A glutamate in a surface loop of the target, a bacterial 2-oxoacid:acceptor oxidoreductase, lies where the heavy and light chains of this antibody Fv meet. No experiments stand behind what follows: structures and binding outcomes alike are predictions.

Target sequence: MEKKKKAIEVEINKEFCKGCSFCVDSCPKECLIMGEEINSVGYNFPVFINQEDCTGCGACSFLCPDIAIEVYQVV

Starting design: VH: QVQLVQSGAEVKKPGASVKVSCKASGYNIKDYSINWMRQAPGQGLEWMGWILEYERSSKYADKFQGRVTFTLDTSISTAYMELSRLRSDDTAVYYCARLGRSRSSRNYWGQGTLVTVSS VL: DVVMTQSPLSLPVTLGQPASISCRSSQSLVNGGGINYLHWYLQKPGQSPQLLIYKASNRASGVPDRFSGSGSGTDFTLKISRVEAEDVGVYYCMQDLGNTRTFGQGTKLEIK

The predicted pose of the binder on its target:
Amino acid sequence: MEKKKKAIEVEINKEFCKGCSFCVDSCPKECLIMGEEINSVGYNFPVFINQEDCTGCGACSFLCPDIAIEVYQVV
Amino acid sequence: QVQLVQSGAEVKKPGASVKVSCKASGYNIKDYSINWMRQAPGQGLEWMGWILEYERSSKYADKFQGRVTFTLDTSISTAYMELSRLRSDDTAVYYCARLGRSRSSRNYWGQGTLVTVSS
Amino acid sequence: DVVMTQSPLSLPVTLGQPASISCRSSQSLVNGGGINYLHWYLQKPGQSPQLLIYKASNRASGVPDRFSGSGSGTDFTLKISRVEAEDVGVYYCMQDLGNTRTFGQGTKLEIK
Repeated sequence: MEKKKKAIEVEINKEFCKGCSFCVDSCPKECLIMGEEINSVGYNFPVFINQEDCTGCGACSFLCPDIAIEVYQVV
Repeated sequence: QVQLVQSGAEVKKPGASVKVSCKASGYNIKDYSINWMRQAPGQGLEWMGWILEYERSSKYADKFQGRVTFTLDTSISTAYMELSRLRSDDTAVYYCARLGRSRSSRNYWGQGTLVTVSS
Repeated sequence: DVVMTQSPLSLPVTLGQPASISCRSSQSLVNGGGINYLHWYLQKPGQSPQLLIYKASNRASGVPDRFSGSGSGTDFTLKISRVEAEDVGVYYCMQDLGNTRTFGQGTKLEIK
């Protein structure tokens, strides 16, 4: 049986983010970092890296107090 | 294990340029910013700016804007800082560093590169 | 332009005694998520700087519990409960709120 690796996307609405970094701190696969750029309000926001390591667990989305993160499968 | 290794000491004349290299190992250099700092003899740390390939952006501290350029060569995992129109008060140890911003705020600093500017 | 001001700039301390270093920012370092983007570094003689405290109060890995950080907004403090010989060096606060970074002037801790 072939093991299918389904692509996971983590979409960040940077304008909702206030820079708390909880999502970065909670990611067990280190697929998020706080970037250097700022949004229009002046806050840093996370960027999604190492996509192939992401399991789609959803912890980042669940923990985000600003509802800035969506996790979904891509076909 | 993440490691940043910098190029060796340099002696330059006023008006010249210097290009310091910073070779990263143990991670993909495009994913994390490289910050550059300097420290003049007997003085404090001074932030010069950052470069981040993933965001395709860089930022220079106002003091250095127009004289400093950061580049990356991701094929050899190396960051560069070039400072032009050198003057004697540019004599310093220059550091590259990966500076974390989260609970996994692991900081990795290069060993420093002494640049001496003298006539 | 964020200005970071440390005091004192020179701190002679007797071994085993407490030490305290103040850092003041010209602007609030709290972001919209309630996080203080203020960090403390130690540069021991002849070494590159090392992270001690991140986000005002969290000890970095391997840092002894005699080091503690406190404060919020514009006023921050690093405390060493009992100074040891290995604590000699220059202490820097550093802010990284937004897309710039600023170091304080440094506080040189020495054993008197």

Numbering runs sequentially along each chain. Antibody residues are marked heavy or light, and unmarked residues belong to the target. The glutamate, Glu36, forms salt bridges with heavy Arg101 and light Arg101. The heavy chain also covers hydrophobic Ile33, Val47 and Ile49, while light CDR-L1 follows the loop from Lys18 to Cys20.

## Trial 1: heavy Asp31Arg and heavy Ser33Leu

In CDR-H1, heavy Asp31 rests against Ile49, and heavy Ser33 hydrogen bonds to Glu36. The double variant is one to drop, predicted to bind far worse than the start. No reliable pose emerges. Leucine cannot supply the serine's hydrogen bond, but either mutation could be responsible.

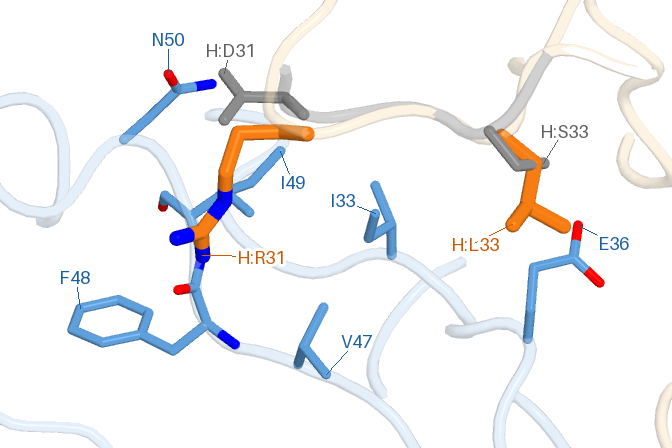
Heavy Asp31Arg and Ser33Leu overlaid on the earlier pose near Glu36 and Ile49, with old side chains gray, new ones orange and target residues blue. Throughout, dashed lines are the polar contacts of just the one model drawn; some don't hold up in repeat predictions, and the text doesn't count them.

## Trial 2: heavy Glu55Trp and light Gly33Phe

Heavy Glu55 in CDR-H2 hydrogen bonds to the backbone of Glu36 and Glu37, close to the latter's negative charge. Light Gly33 bonds backbone to backbone with Lys18. Predicted binding with the pair roughly holds, and the start remains the best design so far.

The tryptophan lies against Glu37, Phe45 and Val47, and the phenylalanine against Lys18, Cys20, Phe22 and Pro65. Added packing and relief of repulsion may offset the lost hydrogen bonds.

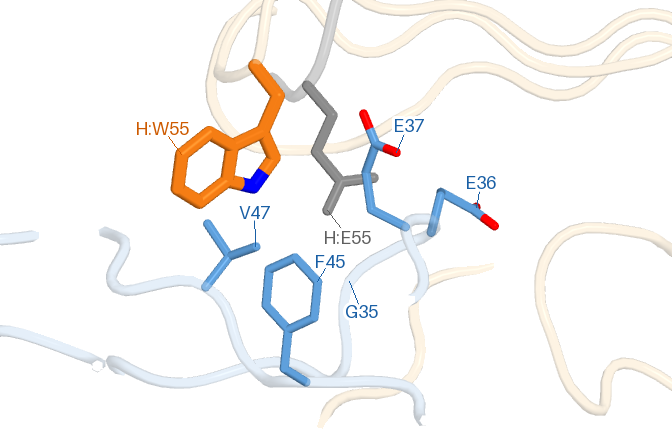
Heavy Glu55Trp beside Glu37, Phe45 and Val47.

## Trial 3: heavy Tyr54Val

Heavy Tyr54 in CDR-H2 covers Val47 and Ile49 and hydrogen bonds to the Phe48 backbone. Once valine is introduced, the modelled interaction strengthens, and the mutation is carried forward.

Valine gives up the bond but keeps the hydrophobic contacts, and heavy Leu52 now reaches Ile33. A compact side chain probably lets the loop settle more closely on this patch.

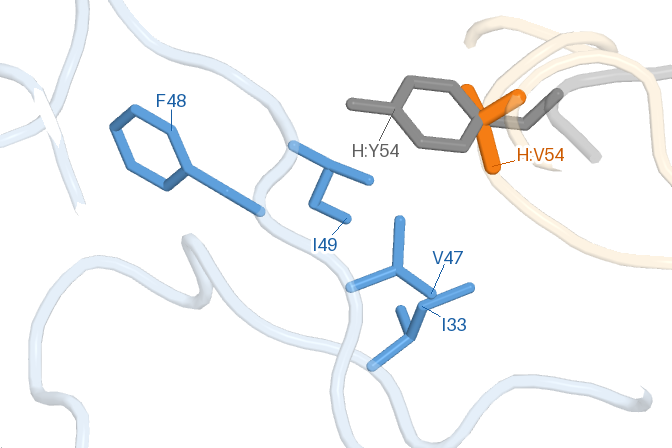
Heavy Tyr54Val with Ile33, Val47, Phe48 and Ile49.

## Trial 4: heavy Ser102Gly and light Leu97Phe

Heavy Ser102 in CDR-H3 touches Val24 and hydrogen bonds to Asp25, while light Leu97 in CDR-L3 has no consistent target partner. The computed interaction benefits, and both mutations join the best design so far.

The phenylalanine meets Tyr43. The glycine only grazes Val24 and Ile33, but neighbouring heavy Arg101 gains a backbone bond with Met34, and heavy Arg103 reaches Glu30. Aromatic packing, backbone freedom or both could explain the gain.

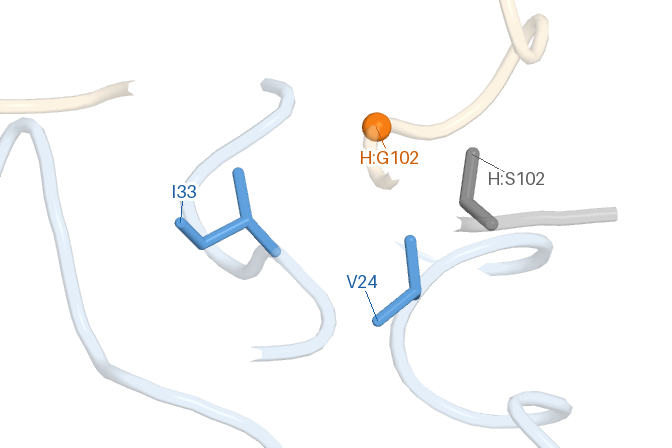
Heavy Ser102Gly near Val24 and Ile33, with the old binder overlaid on the new pose.

## Trial 5: light Gly32Ser

Light Gly32 in CDR-L1 brushes Lys18 and Tyr43. The serine variant is dropped, with weaker predicted binding than the best design so far.

Serine scarcely reaches Lys18, and light Asn31 and light Gly33 lose their bonds to that residue's backbone. The loop may need a conformation that glycine adopts more easily.

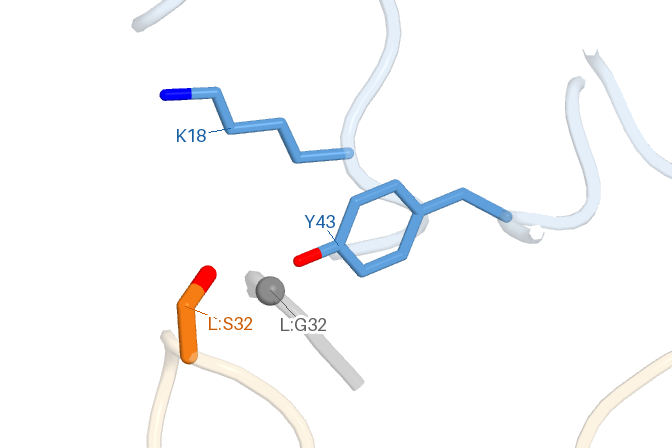
Light Gly32Ser beside Lys18 and Tyr43.

## Trial 6: heavy Arg103Trp

Heavy Arg103 in CDR-H3 lies against Asp25 and Glu30 and hydrogen bonds to the Cys27 backbone. Predicted binding with tryptophan worsens, so arginine stays.

Tryptophan bonds to Ser21 and, through its backbone, to Asp25, but leaves Cys27 and Glu30. Backbone bonds to Met34 and Lys18 disappear elsewhere. A flexible cation seems better suited to this acidic patch.

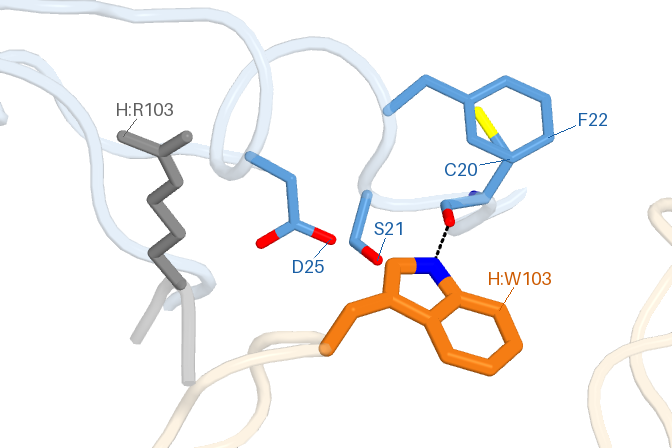
Heavy Arg103Trp near Ser21 and Asp25, with the old binder overlaid on the new pose.

## Trial 7: heavy Arg103Pro and light Phe97Leu

This pair replaces the same arginine and the light-chain ring resting on Tyr43. Once both are introduced, the modelled interaction weakens, and neither is kept.

Proline contacts only Asp25, and leucine just skims Asn44. Losing either the charge or the aromatic packing could be costly, and this trial cannot separate them.

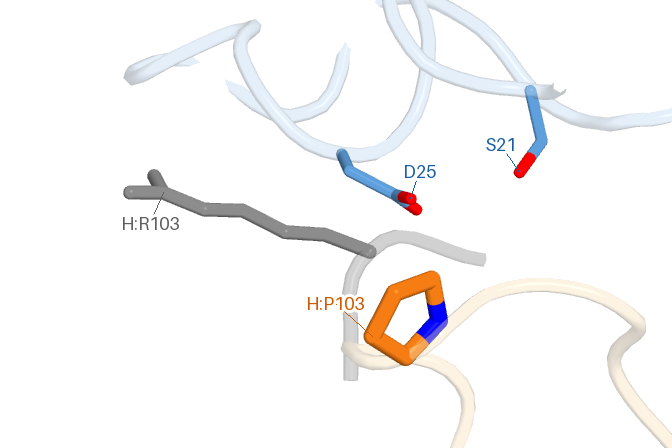
Heavy Arg103Pro near Ser21 and Asp25, with the old binder overlaid on the new pose.

## Trial 8: heavy Arg103Glu

This mutation reverses the charge facing Asp25 and Glu30. The predicted interaction suffers, and the variant is set aside.

The glutamate leaves those acids and makes only glancing contact with Val24, Ile33 and Met34. Repulsion is plausible, although the neutral replacements suggest that losing arginine's own contacts also matters.

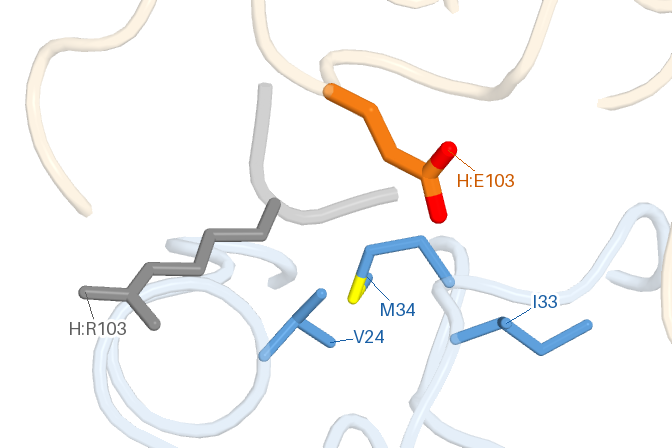
Heavy Arg103Glu near Val24, Ile33 and Met34, with the old binder overlaid on the new pose.

## Trial 9: heavy Ser33Phe

Heavy Ser33 sits against Glu36 and hydrogen bonds to it. The phenylalanine variant is a drop, expected to bind far worse.

There is no dependable pose to inspect. A bulky ring without a hydroxyl probably crowds the glutamate and denies it a polar partner, which would also fit the leucine in trial 1.

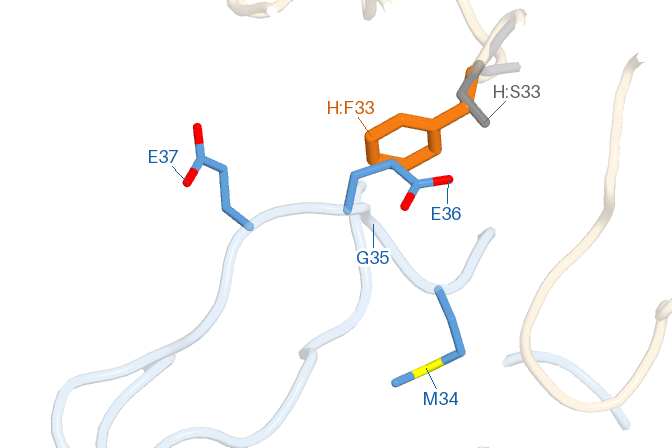
Heavy Ser33Phe overlaid on the earlier pose near Gly35, Glu36 and Glu37.

## Trial 10: heavy Tyr32Arg

Heavy Tyr32 in CDR-H1 lies across Ile33 and Ile49. Computed binding with arginine worsens, so tyrosine remains.

Arginine hardly engages either isoleucine, and heavy Arg101 loses its bonds to the Met34 and Gly35 backbone. The ring likely gives these hydrophobic residues better cover than a charged chain can.

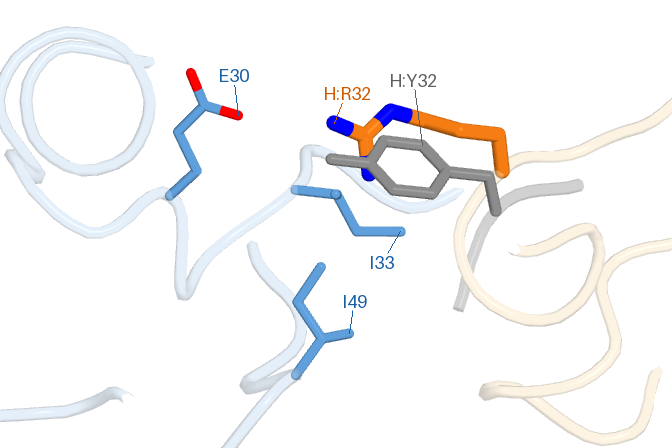
Heavy Tyr32Arg with Glu30, Ile33 and Ile49.

## Trial 11: heavy Arg101His

Besides its salt bridge with Glu36, heavy Arg101 in CDR-H3 leans on Met34 and bonds to the backbone of Met34 and Gly35. Once histidine is introduced, the predicted interaction weakens sharply, and the mutation is discarded.

The variant cannot be placed with confidence. Shorter and mostly neutral, histidine presumably cannot sustain this network.

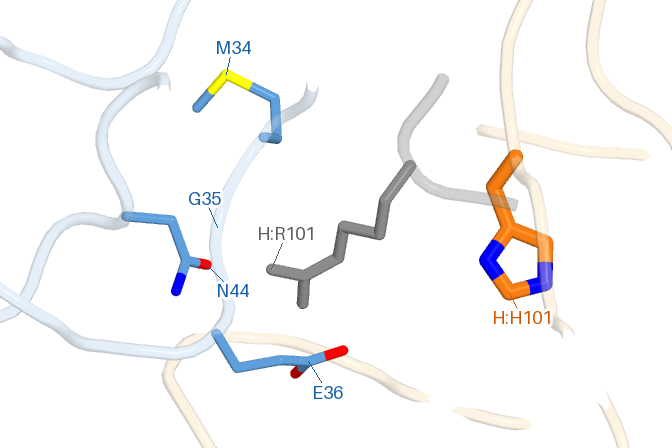
Heavy Arg101His overlaid on the earlier pose near Met34, Gly35 and Glu36.

## Trial 12: light Asp96Gly

Light Asp96 in CDR-L3 makes marginal contact with Asn44. The modelled interaction is essentially unaffected, and the best design so far stands.

Glycine is equally peripheral, which may explain the tolerance. New hydrogen bonds elsewhere, to the Pro28 and Lys18 backbone, bring no evident advantage.

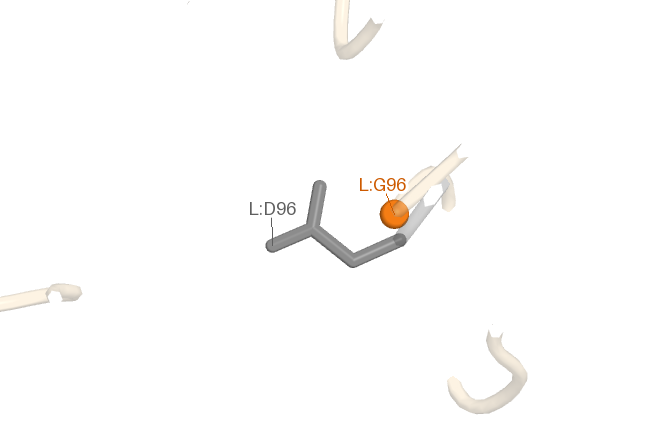
Light Asp96Gly, with no target residue near enough to draw.

## Trial 13: heavy Gly102Ser and light Ile35Asn

Heavy Gly102 grazes Val24 and Ile33, while light Ile35 in CDR-L1 rests on Cys20. The double variant is predicted to bind worse and is dropped.

Serine packs against Val24, and asparagine bonds to the Cys20 backbone, but CDR-H3 loses its bonds to Met34 and Cys27 and its contact with Glu30. This partly reverses trial 4 and hints at a role for glycine, though lost hydrophobic packing on Cys20 could also contribute.

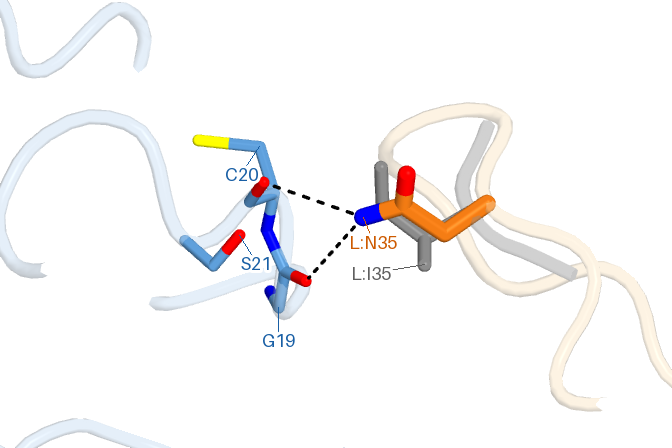
Light Ile35Asn beside Gly19, Cys20 and Ser21.

## Trial 14: heavy Gly102Phe

The same glycine, loosely touching Val24 and Ile33, now changes alone. Predicted binding with phenylalanine worsens greatly, so glycine stays.

The ring finds Ser21 and Met34, but heavy Arg101 loses its hold on Met34 and heavy Arg103 its bond to Cys27. Bulk here appears to displace the flanking arginines.

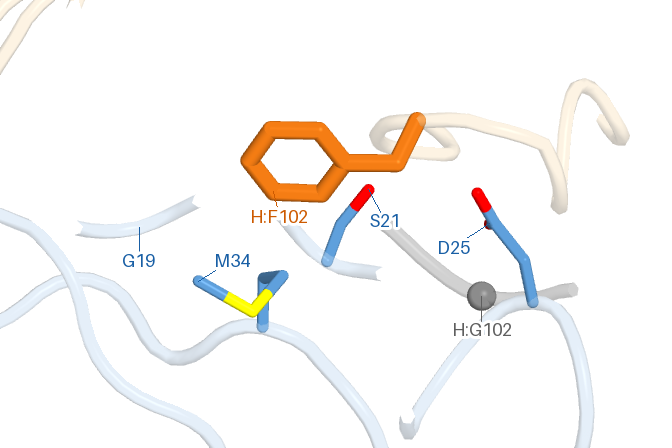
Heavy Gly102Phe near Ser21 and Met34, with the old binder overlaid on the new pose.

## Trial 15: light Tyr37Leu

Light Tyr37 in CDR-L1 hydrogen bonds to the Gly19 backbone. Once leucine is introduced, the computed interaction strengthens, giving a new best design so far.

Leucine has no lasting target contact. Light Gly32 replaces light Asn31 in bonding to the Lys18 backbone, heavy Arg103 bonds to the Pro28 backbone, and heavy Leu52 meets Gly35. The benefit is probably indirect, with the smaller residue letting the loops reseat.

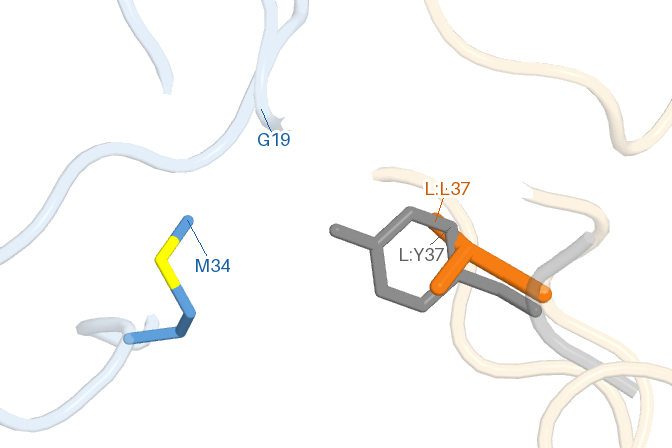
Light Tyr37Leu with Gly19 and Met34.

## Trial 16: light Asn31Tyr

Light Asn31 in CDR-L1 fits against Gly19 and Tyr43 and bonds to the Gly19 backbone. The predicted interaction with the tyrosine variant suffers badly, and asparagine is retained.

Tyrosine keeps that packing but hydrogen bonds to Asn44 instead. Heavy Arg101 also engages Asn44, losing its bonds to Met34 and Gly35. The larger residue seems to gain contacts at the expense of CDR-H3.

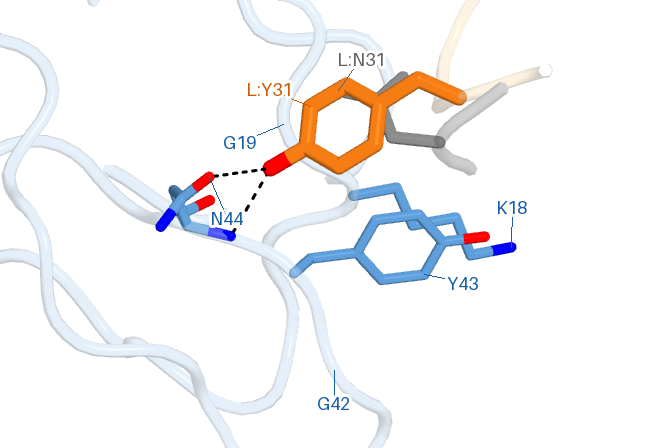
Light Asn31Tyr beside Gly19, Tyr43 and Asn44.

## Trial 17: light Ile35Leu

Light Ile35 makes hydrophobic contact with Cys20. The leucine variant brings no clear gain or loss in predicted binding and is not adopted.

Leucine covers Cys20 too, suggesting that either aliphatic shape serves, although heavy Arg103 loses a salt bridge with Glu30.

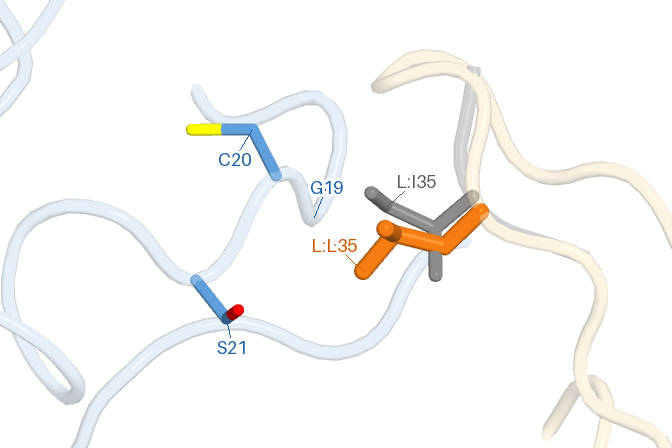
Light Ile35Leu beside Gly19, Cys20 and Ser21.

## What the predictions favor

The overall best design comes from trial 15 and carries heavy Tyr54Val, heavy Ser102Gly, light Tyr37Leu and light Leu97Phe. It is predicted to bind far better than the start, with a confidently modelled interface.

Final design: VH: QVQLVQSGAEVKKPGASVKVSCKASGYNIKDYSINWMRQAPGQGLEWMGWILEVERSSKYADKFQGRVTFTLDTSISTAYMELSRLRSDDTAVYYCARLGRGRSSRNYWGQGTLVTVSS VL: DVVMTQSPLSLPVTLGQPASISCRSSQSLVNGGGINLLHWYLQKPGQSPQLLIYKASNRASGVPDRFSGSGSGTDFTLKISRVEAEDVGVYYCMQDFGNTRTFGQGTKLEIK

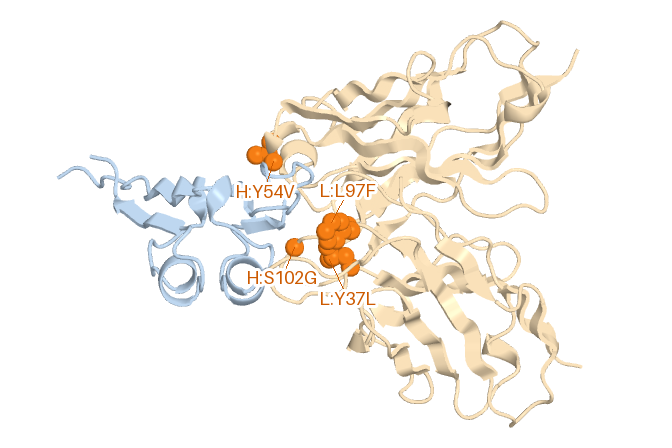
The final complex, with the target pale blue, the binder pale orange and side chains that differ from the start as orange spheres.

The predictions favor surrounding Glu36 with arginine at heavy 101 and a small hydrogen-bonding residue at heavy 33, alongside the untested light Arg101. The patch of Ile33, Val47 and Ile49 suits an aromatic ring at heavy 32 and a compact hydrophobe at heavy 54. Asp25 and Glu30 suit arginine at heavy 103, next to glycine at heavy 102.

On the light chain, they favor asparagine at 31, glycine at 32, an aliphatic residue at 35, leucine at 37 and possibly phenylalanine at 97. They disfavor bulk at heavy 33, heavy 102 or light 31, charge against the isoleucines, and replacement of heavy Arg101 or heavy Arg103. New contacts tend not to pay when they cost neighbouring residues their hydrogen bonds to the target backbone.